# Refining a minibinder against a PaaI family thioesterase

The binder covers a patch of β-sheet and an adjoining loop on a PaaI family thioesterase from Phascolarctobacterium. Valines and threonines give the strands a surface of short side chains, accompanied by charged lysines and glutamates, while alanines and a glycine leave the loop's backbone accessible.

Target sequence: MMTNEEIKIYLNERCLANEFAKNCGMRIEAVKEHGIVMSMPITKALTNIYGIAHGGSLTTLADTCIGLTCFVFGKRVVTINMTMNFLKGLKEGERAVATSKILHKGHSTFMGEAVITNAAGELMAKCSGTFFVIGENKDLTEHW

Starting binder sequence: NEEQERLVAKFRRALEILKKIPAGEIEWHEQNAELIWIYEYMKKAGVPEEELEELKRAWNEVVRAHAEALERQRRERN

Backbone model:
Amino acid sequence: MMTNEEIKIYLNERCLANEFAKNCGMRIEAVKEHGIVMSMPITKALTNIYGIAHGGSLTTLADTCIGLTCFVFGKRVVTINMTMNFLKGLKEGERAVATSKILHKGHSTFMGEAVITNAAGELMAKCSGTFFVIGENKDLTEHW
Amino acid sequence: NEEQERLVAKFRRALEILKKIPAGEIEWHEQNAELIWIYEYMKKAGVPEEELEELKRAWNEVVRAHAEALERQRRERN
């Protein structure tokens, strides 16, 4: 059974190594019981014309954060739906921090939430979503 | 009511835990997220606005102190 630290390394090396994730700069900061912490720098490429984080950029971070939490539960998932609430703008040069939790673990579906703060801990956005199970993660047995 | 009182007590305990976590530790963000969720539950449960504002002020002081500690750490590394 992998430790939380080993799973963090696994996620960073296997799940976030694709070009999209690299271009966003997403990384796993911690794996903890029933949740993970991720971060993403708000680079110029991730901002809108006003210099604040594009809603799609924060949506990507939240989607990845919750989806990978399901993956740590040993399930491959695809997103069914997401609801985002954008509360304050993150500026270019700031760091977005997403923290997830799973609300419901069903046979075919997971329900989860993520909150996004700046580095100081101020709430910037909230997300809830439902995810459909499409298979098992063979590299991770039940971790939690 | 009992549900409101239970949520307020949970929030106060969570806030005391947050105060003890050093700035810069990832665990700080995990604990802070818990406070975010409990605060929403308190609002949905109808905890009086005056009490919510009091709790939010106490929480904001902790977040502000965290931000200041992070800034000191950044300056010390340079």
């Amino acid at each position: 059974m992998m430790t939380n630290e080993e799973i963090k390394i696994y996620l960073n090396e296997r799940c976030l190594a694709n070009e999209f994730a690299k271009n966003c700069g997403m990384r796993i900061e911690a794996v903890k019981e029933h949740g993970i912490v991720m971060s993403m720098p708000i680079t110029k490429a991730l901002t809108n014309i006003y210099g604040i984080a594009h809603g799609g950029s924060l949506t990507t971070l939240a989607d990845t954060c919750i989806g990978l939490t399901c993956f740590v539960f040993g399930k491959r998932v695809v997103t069914i739906n997401m609801t985002m609430n954008f509360l304050k703008g993150l500026k270019e040069g700031e760091r977005a921090v997403a923290t997830s939790k799973i609300l419901h673990k069903g046979h075919s579906t997971f329900m989860g939430e993520a909150v996004i703060t700046n580095a100081a801990g101020e709430l910037m956005a909230k997300c809830s979503g439902t995810f459909f199970v499409i298979g098992e993660n063979k590299d991770l047995t039940e971790h939690w | 009511n009992e549900e409101q009182e239970r949520l307020v007590a949970k929030f106060r305990r969570a806030l005391e835990i947050l105060k003890k976590i050093p700035a810069g530790e990832i665990e700080w963000h995990e604990q802070n997220a818990e406070l975010i969720w409990i605060y929403e539950y308190m609002k949905k449960a109808g905890v009086p606005e005056e009490e919510l504002e009091e709790l939010k002020r106490a929480w904001n002081e902790v977040v502000r102190a965290h931000a200041e500690a992070l800034e000191r750490q950044r300056r010390e590394r340079n």

This 78-residue minibinder lays its second helix across the strands, and its third helix meets the loop. All structures and outcomes here reflect a computational prediction of the interface, with nothing measured in the laboratory. Each mutant is made from, and compared with, the working design, meaning the best design so far.

## 1. Tyr41Phe

Tyr41Phe is predicted to destabilize the complex strongly. In the binder's second helix, Tyr41 hydrogen-bonds to target Lys101. Phenylalanine keeps the ring but lacks the hydroxyl and makes no lasting contact, suggesting that a purely nonpolar group is poorly suited beside this lysine. Tyr41 stays.

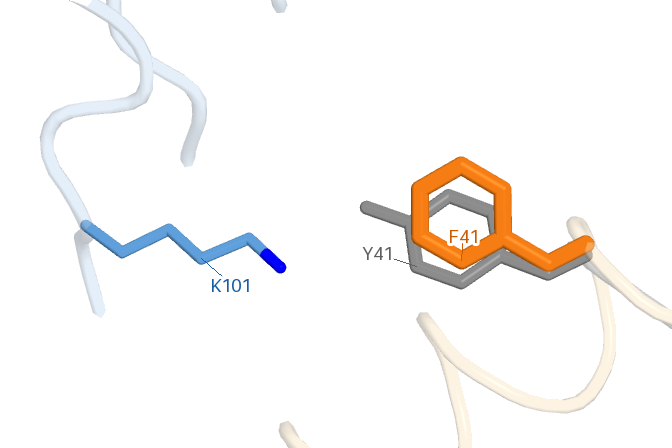
Tyr41Phe beside target Lys101, with the old side chain in gray, the new one in orange and the target in blue. These views use one predicted model apiece and draw its polar contacts as dashes; the text follows the consensus of the predictions, so the two can differ.

## 2. Trp37Phe

The prediction for Trp37Phe is a less stable complex. Also in the second helix, Trp37 lies against target Thr99, Ser100, Lys101, Glu113 and Val115, and hydrogen-bonds to Glu113. The smaller phenylalanine has no ring NH to donate that bond and no longer reaches Thr99 or Ser100. A new salt bridge from binder Glu34 to target Lys101 apparently fails to compensate, and tryptophan is retained.

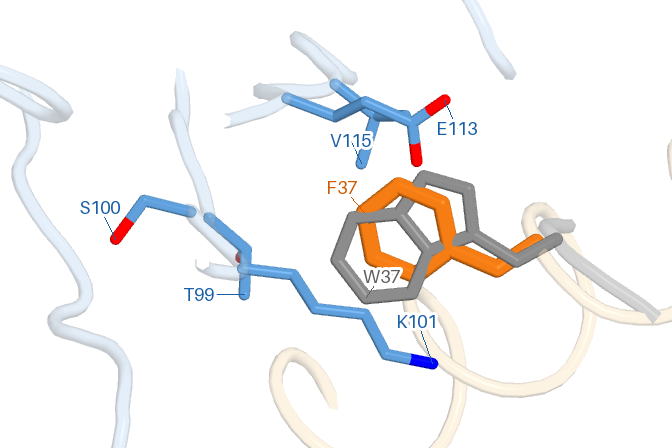
Trp37Phe among target Thr99, Ser100, Lys101, Glu113 and Val115.

## 3. Trp37Asp/Tyr41Glu

Together, Trp37Asp/Tyr41Glu are expected to destabilize the complex severely. The binder can no longer be placed reliably, so its new contacts are unknown. Removing both aromatic rings and introducing negative charge near target Glu113 are plausible causes. Neither change is kept.

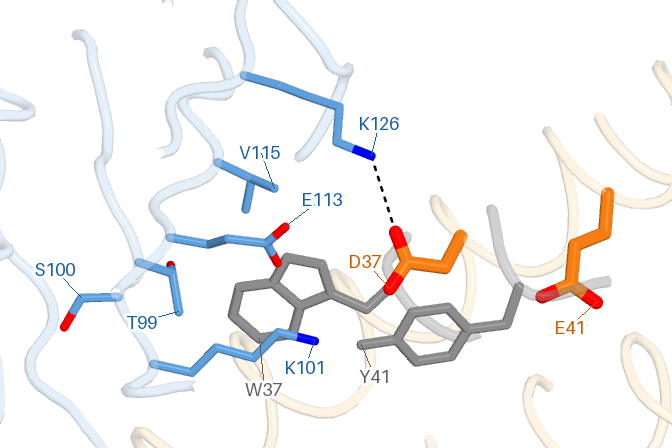
Trp37Asp/Tyr41Glu with target residues including Lys101, Glu113 and Lys126.

## 4. His29Tyr/Ala67Lys

His29Tyr/Ala67Lys is predicted to stabilize the complex. In the second helix, Tyr29 preserves histidine's contacts with target Val97 and Ala119 and adds a hydrogen bond to the Ala119 backbone. In the third, Lys67 rests against target Ala120, which alanine only grazes. Longer side chains may reach the loop better, although either change could be responsible. Both enter the working design.

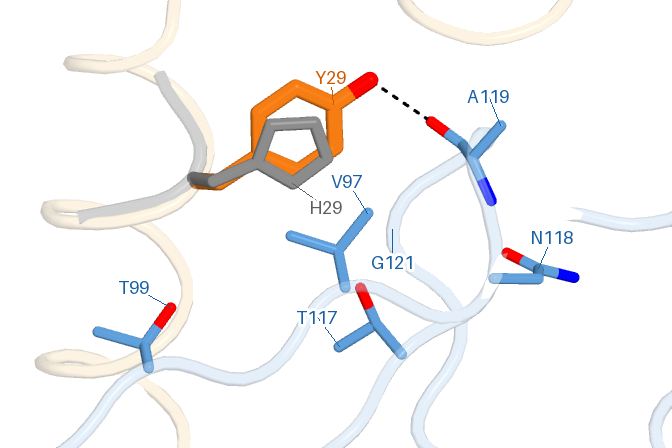
His29Tyr with target residues including Val97, Thr117 and Ala119.

## 5. Glu30Asp/Trp37Phe

With Glu30Asp/Trp37Phe, the modelled complex is greatly destabilized. In the second helix, the shorter Asp30 forms a salt bridge with target Lys32 but loses glutamate's contact with target Val37. Phe37 again gives up the hydrogen bond to target Glu113.

Elsewhere, target Lys101 loses its bond to binder Tyr41 and pairs with binder Glu34. Binder Lys43 approaches the like-charged target Lys126, while binder Glu40 is no longer close to target Glu113. Several effects probably combine, and the mutant is discarded.

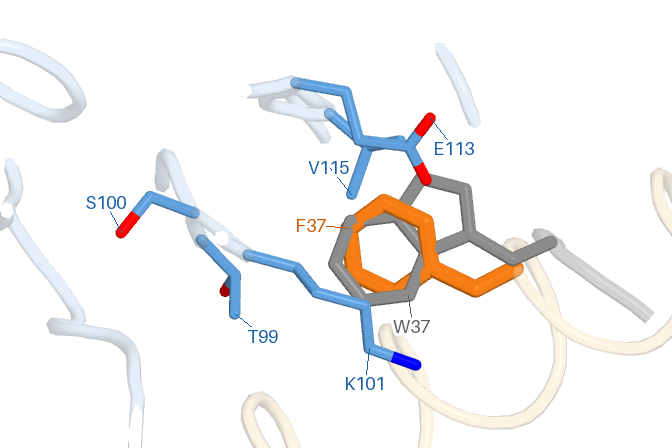
The Trp37Phe change against target Thr99, Ser100, Lys101, Glu113 and Val115.

## 6. Tyr41Arg

Tyr41Arg is computed to stabilize the complex. The hydrogen bond to target Lys101 disappears and arginine finds no persistent partner, so the contacts do not explain the gain. Since phenylalanine also loses that bond and fares poorly, the bond alone cannot account for this position's preferences. A flexible, well-hydrated side chain may simply suit the site. Arg41 is carried forward.

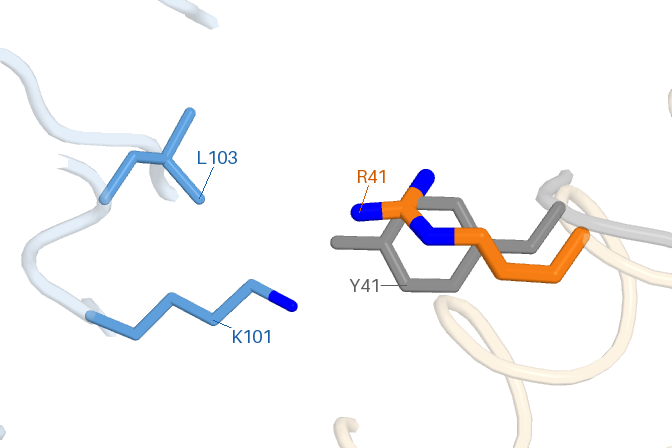
Tyr41Arg near target Lys101 and Leu103.

## 7. Glu30Lys/Ile36Leu/Lys67Arg

Severe destabilization is predicted for Glu30Lys/Ile36Leu/Lys67Arg. In the working design, Glu30 meets target Lys32 and Val37, Ile36 in the same helix meets target Val115 and Leu123, and Lys67 meets target Ala120. The mutant has no dependable binding geometry. Repulsion between the new Lys30 and target Lys32 is a reasonable suspect, but the changes cannot be separated, and all are dropped.

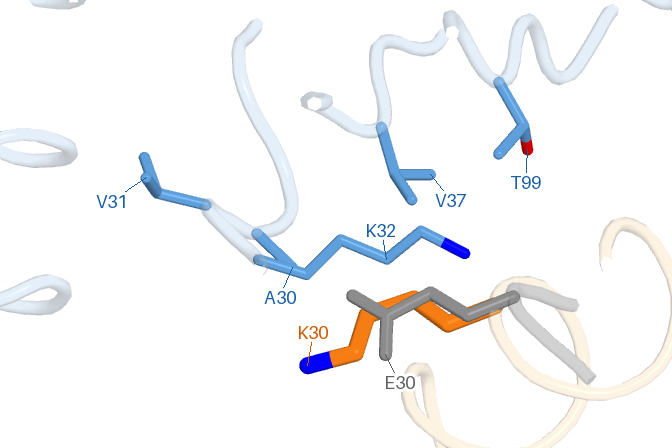
Glu30Lys with target residues including Lys32 and Val37.

## 8. Tyr29Arg

Tyr29Arg is expected to destabilize the complex greatly. Like tyrosine, arginine touches target Val97 and Ala119 and hydrogen-bonds to the Ala119 backbone, so the contacts leave the loss unexplained. Holding a flexible, charged group against nonpolar residues may cost more than holding a neutral ring there. Tyr29 remains.

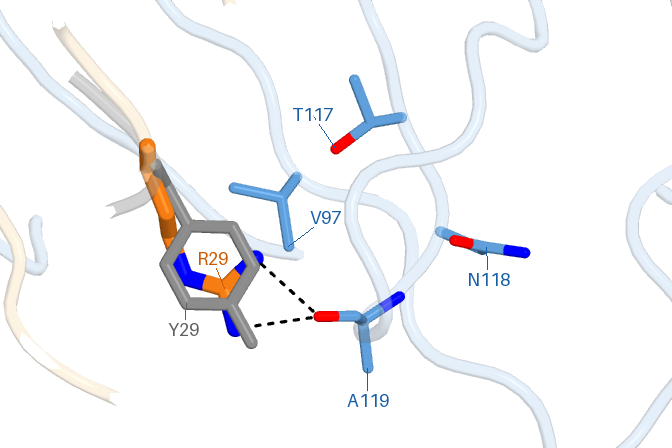
Tyr29Arg beside target Val97, Thr117, Asn118 and Ala119.

## 9. Glu3Arg/Glu25Ser/Ile26Ala

The combination Glu3Arg/Glu25Ser/Ile26Ala stabilizes the predicted complex. Binder positions 3, in the first helix, and 25, in a loop, make no sustained target contact before or after. Early in the second helix, Ala26 still meets target Glu29, Ala30 and Val37, so isoleucine's bulk seems dispensable.

Binder Leu70 gains contact with target Ala119, while binder Glu30 loses target Val37. A small shift in seating or the removal of negative charge might help, but no single change can be credited. All three join the working design.

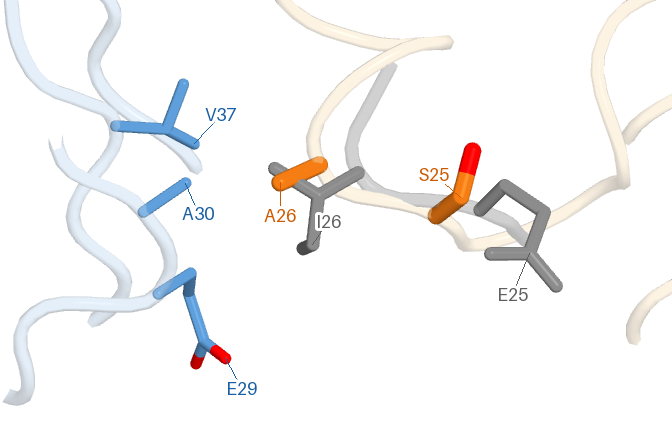
Glu25Ser/Ile26Ala with target Glu29, Ala30 and Val37.

## 10. Tyr29Gln

For Tyr29Gln, the computed effect is destabilizing. Glutamine keeps the contact with target Val97 and the bond to the target's Ala119 backbone, and adds a hydrogen bond to target Thr117. However, it loses the ring's close fit against Ala119, which suggests that aromatic surface is worth more here than the added polar bond. The working design keeps tyrosine.

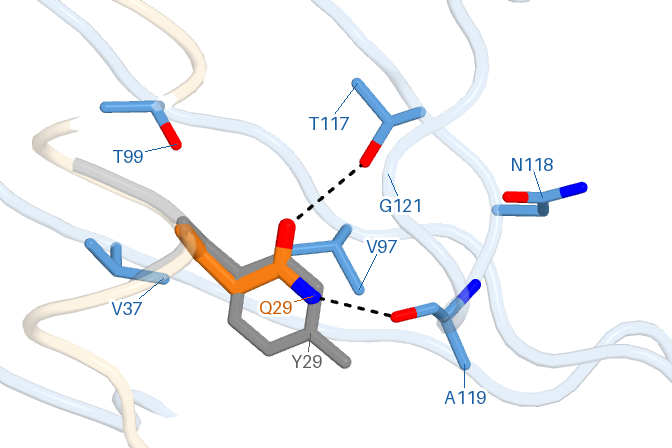
Tyr29Gln with target residues including Val97, Thr117 and Ala119.

## 11. Glu40Leu/Leu70Phe

Glu40Leu/Leu70Phe is predicted to destabilize the complex sharply. Glu40, in the second helix, forms a salt bridge with target Lys126, whereas the uncharged leucine hardly reaches it. In the third helix, Phe70 preserves leucine's contact with target Ala119. Binder Trp37 gains packing against target Glu113 and Ala114, and binder Trp28 loses target Ala120. The missing salt bridge is a likely cause, though the larger ring may contribute. Both changes are set aside.

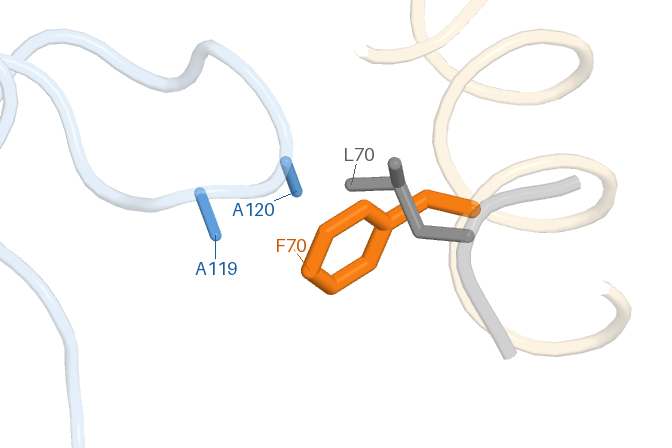
Leu70Phe next to target Ala119 and Ala120.

## 12. Ile36Asn

A much less stable complex is predicted for Ile36Asn. Isoleucine sits against target Val115 and Leu123, and with asparagine the binder's placement becomes uncertain. These hydrocarbon side chains offer an amide no hydrogen bonds in exchange for the water it would shed, so the patch probably requires a nonpolar partner. Ile36 is retained.

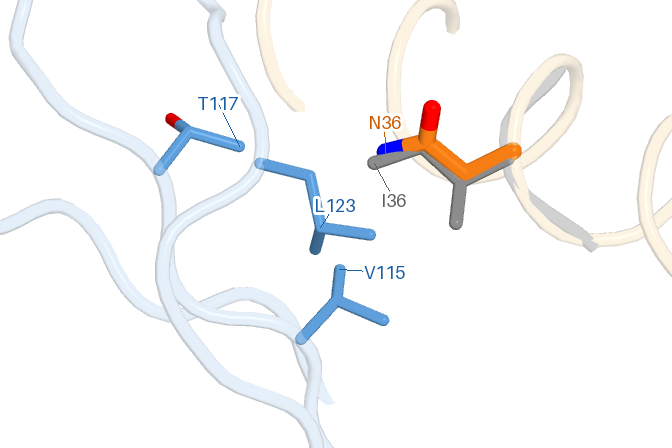
Ile36Asn, overlaid on the working design's pose, with target Val115, Thr117 and Leu123.

## 13. His66Ile

His66Ile strongly destabilizes the modelled complex. From the third helix, His66 both touches target Ala120 and hydrogen-bonds to its backbone. Isoleucine keeps the contact, but its side chain cannot form the bond. That interaction appears important, because the loss occurs even though binder Lys67 gains a salt bridge with target Glu122 and binder Leu70 reaches target Ala120. Histidine stays.

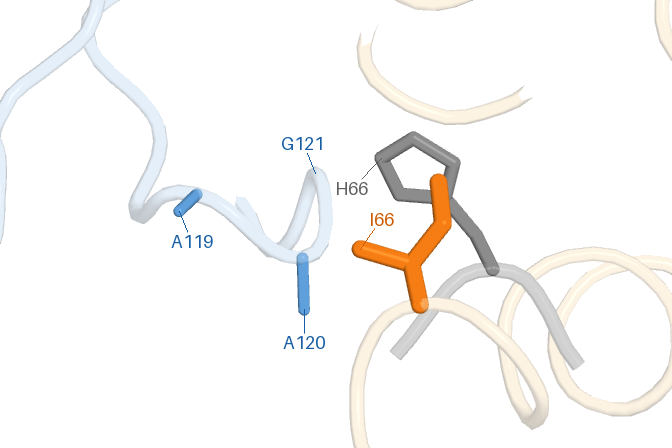
His66Ile beside target Ala119, Ala120 and Gly121.

## 14. Trp37Asp

On its own, Trp37Asp is predicted to destabilize the complex. In the working design, tryptophan covers target Lys101 and Val115 and donates a hydrogen bond to target Glu113. Aspartate loses these interactions and puts a negative charge near that glutamate, probably adding repulsion to the loss of packing. Binder Ala26 also parts from target Glu29. The change is rejected.

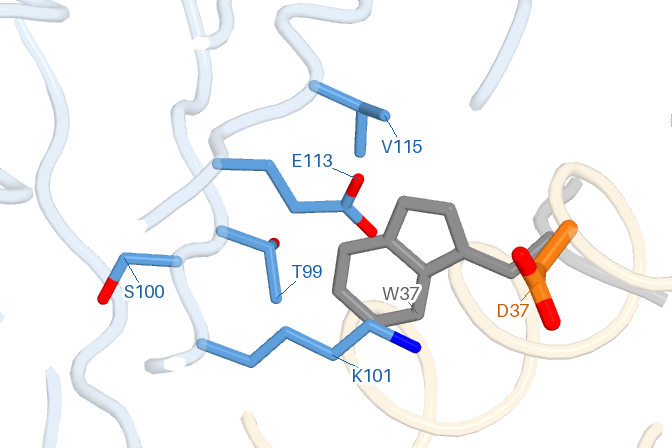
Trp37Asp among target Thr99, Ser100, Lys101, Glu113 and Val115.

## 15. Trp37Gln

Trp37Gln is expected to leave the complex less stable. Glutamine avoids a like-charge encounter and hydrogen-bonds to target Lys101, but tryptophan's packing and its bond to target Glu113 are gone. Binder Ala26 again loses target Glu29. A neutral polar group seems unable to replace the broad indole ring, so Trp37 remains.

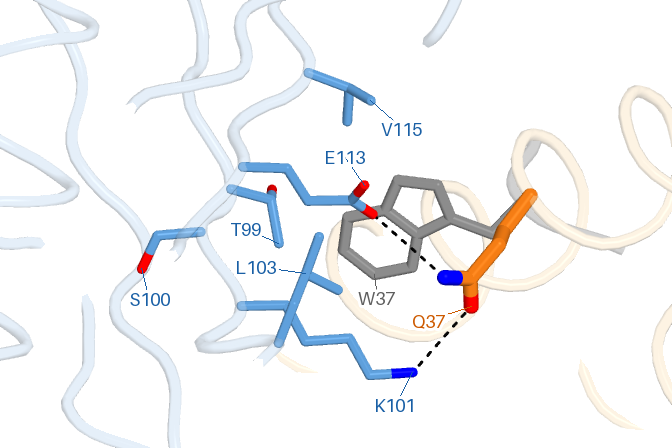
Trp37Gln with target residues including Lys101, Glu113 and Val115.

## 16. Ala33Leu/Glu40Gln

For Ala33Leu/Glu40Gln, the predicted destabilization is large, and no reliable arrangement of the two proteins emerges. Ala33, in the second helix, lies against target Thr99, where leucine may not fit. Glutamine also removes the charge that pairs Glu40 with target Lys126. Either effect could be responsible, and neither change is adopted.

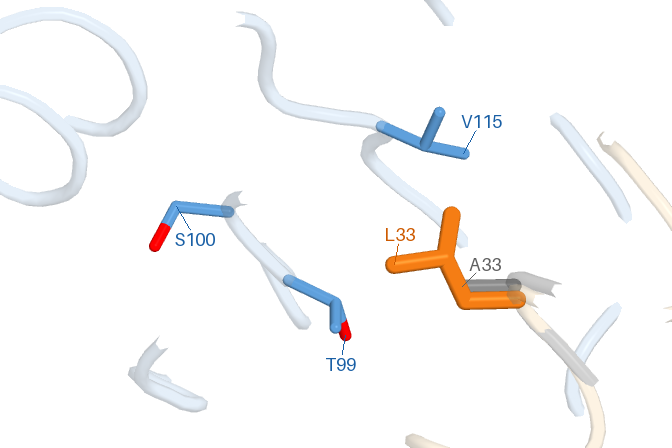
Ala33Leu near target Thr99, Ser100 and Val115.

## 17. Glu27Asp/Glu30Asp/Ala33Phe

Glu27Asp/Glu30Asp/Ala33Phe is computed to destabilize the complex severely, leaving the binder's position unresolved. In the working design, both second-helix glutamates touch target Lys32, with Glu27 forming a salt bridge. Aspartates keep the charge but shorten the reach, while phenylalanine may crowd target Thr99. Their separate costs are unknown, and the working design is unchanged.

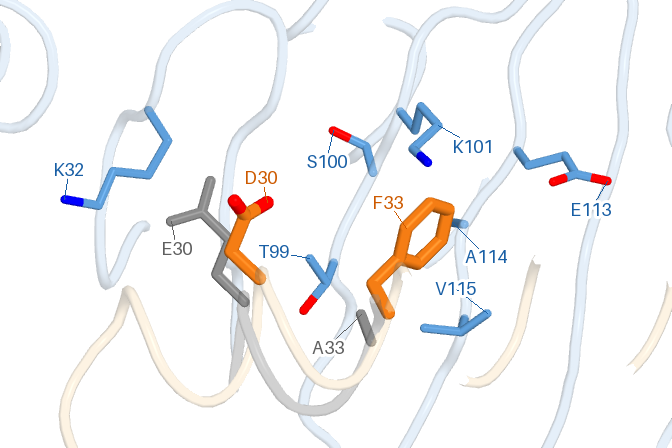
Glu30Asp/Ala33Phe with target residues including Lys32, Thr99 and Val115.

## 18. Trp28Met/Ile36Leu/Glu40Ile

Trp28Met/Ile36Leu/Glu40Ile is predicted to destabilize the complex greatly, with no trustworthy placement of the binder. These second-helix changes remove the ring lying over target Ala120 and Gly121, alter the branching against target Val115 and Leu123, and eliminate the charge facing target Lys126. Hydrophobicity alone appears insufficient, although no individual change can be blamed. None is kept.

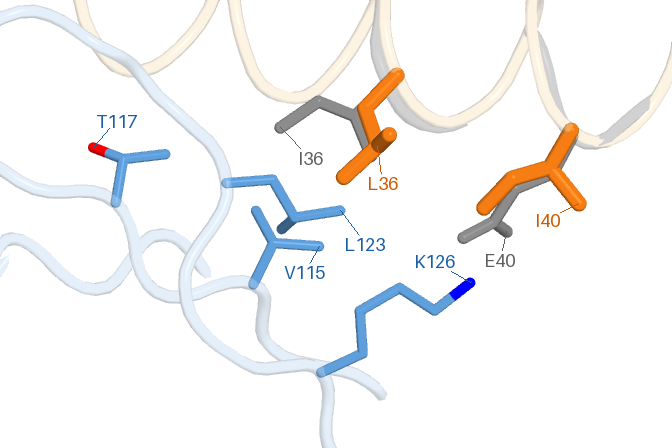
Ile36Leu/Glu40Ile, overlaid on the working design's pose, with target Val115, Thr117, Leu123 and Lys126.

## What this target wants from a binder

The best design overall is mutant 9, which carries Glu3Arg/Glu25Ser/Ile26Ala/His29Tyr/Tyr41Arg/Ala67Lys. Its interface is modelled with confidence, and its complex is predicted to be far more stable than the starting one.

Final binder sequence: NERQERLVAKFRRALEILKKIPAGSAEWYEQNAELIWIYERMKKAGVPEEELEELKRAWNEVVRAHKEALERQRRERN

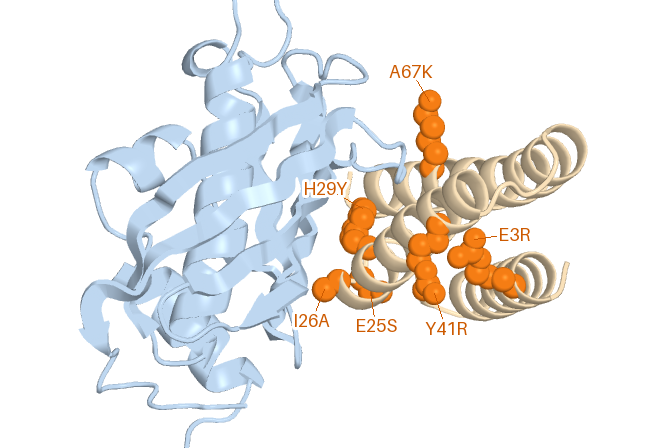
The final complex, with the target in pale blue, the binder in pale orange and side chains that differ from the start as orange spheres.

The predictions favor a second helix that combines nonpolar coverage with well-placed hydrogen bonds. Single changes support hydrophobic Ile36 against target Val115 and Leu123, the large ring and donor of Trp37 beside target Lys101, Val115 and Glu113, and neutral, aromatic Tyr29 at target Val97 and Ala119. In the third helix, they support His66 as a partner for the target's Ala120 backbone. At binder position 41, arginine is favored over tyrosine and phenylalanine is disfavored, for reasons the contacts leave open.

Combined changes give less certain guidance. They favor keeping binder Ala33 small opposite target Thr99, Glu40 acidic beside target Lys126, and Glu27 and Glu30 long and acidic near target Lys32. Binder Trp28 and Lys67 appear suited to covering the loop, and alanine suffices at position 26.

The features to avoid, on these predictions, are a polar residue at binder position 36, smaller replacements for Trp37, flexible polar replacements for Tyr29 and loss of hydrogen bonding at 66, and probably also bulk at 33, positive charge at 30 and loss of the acid at 40.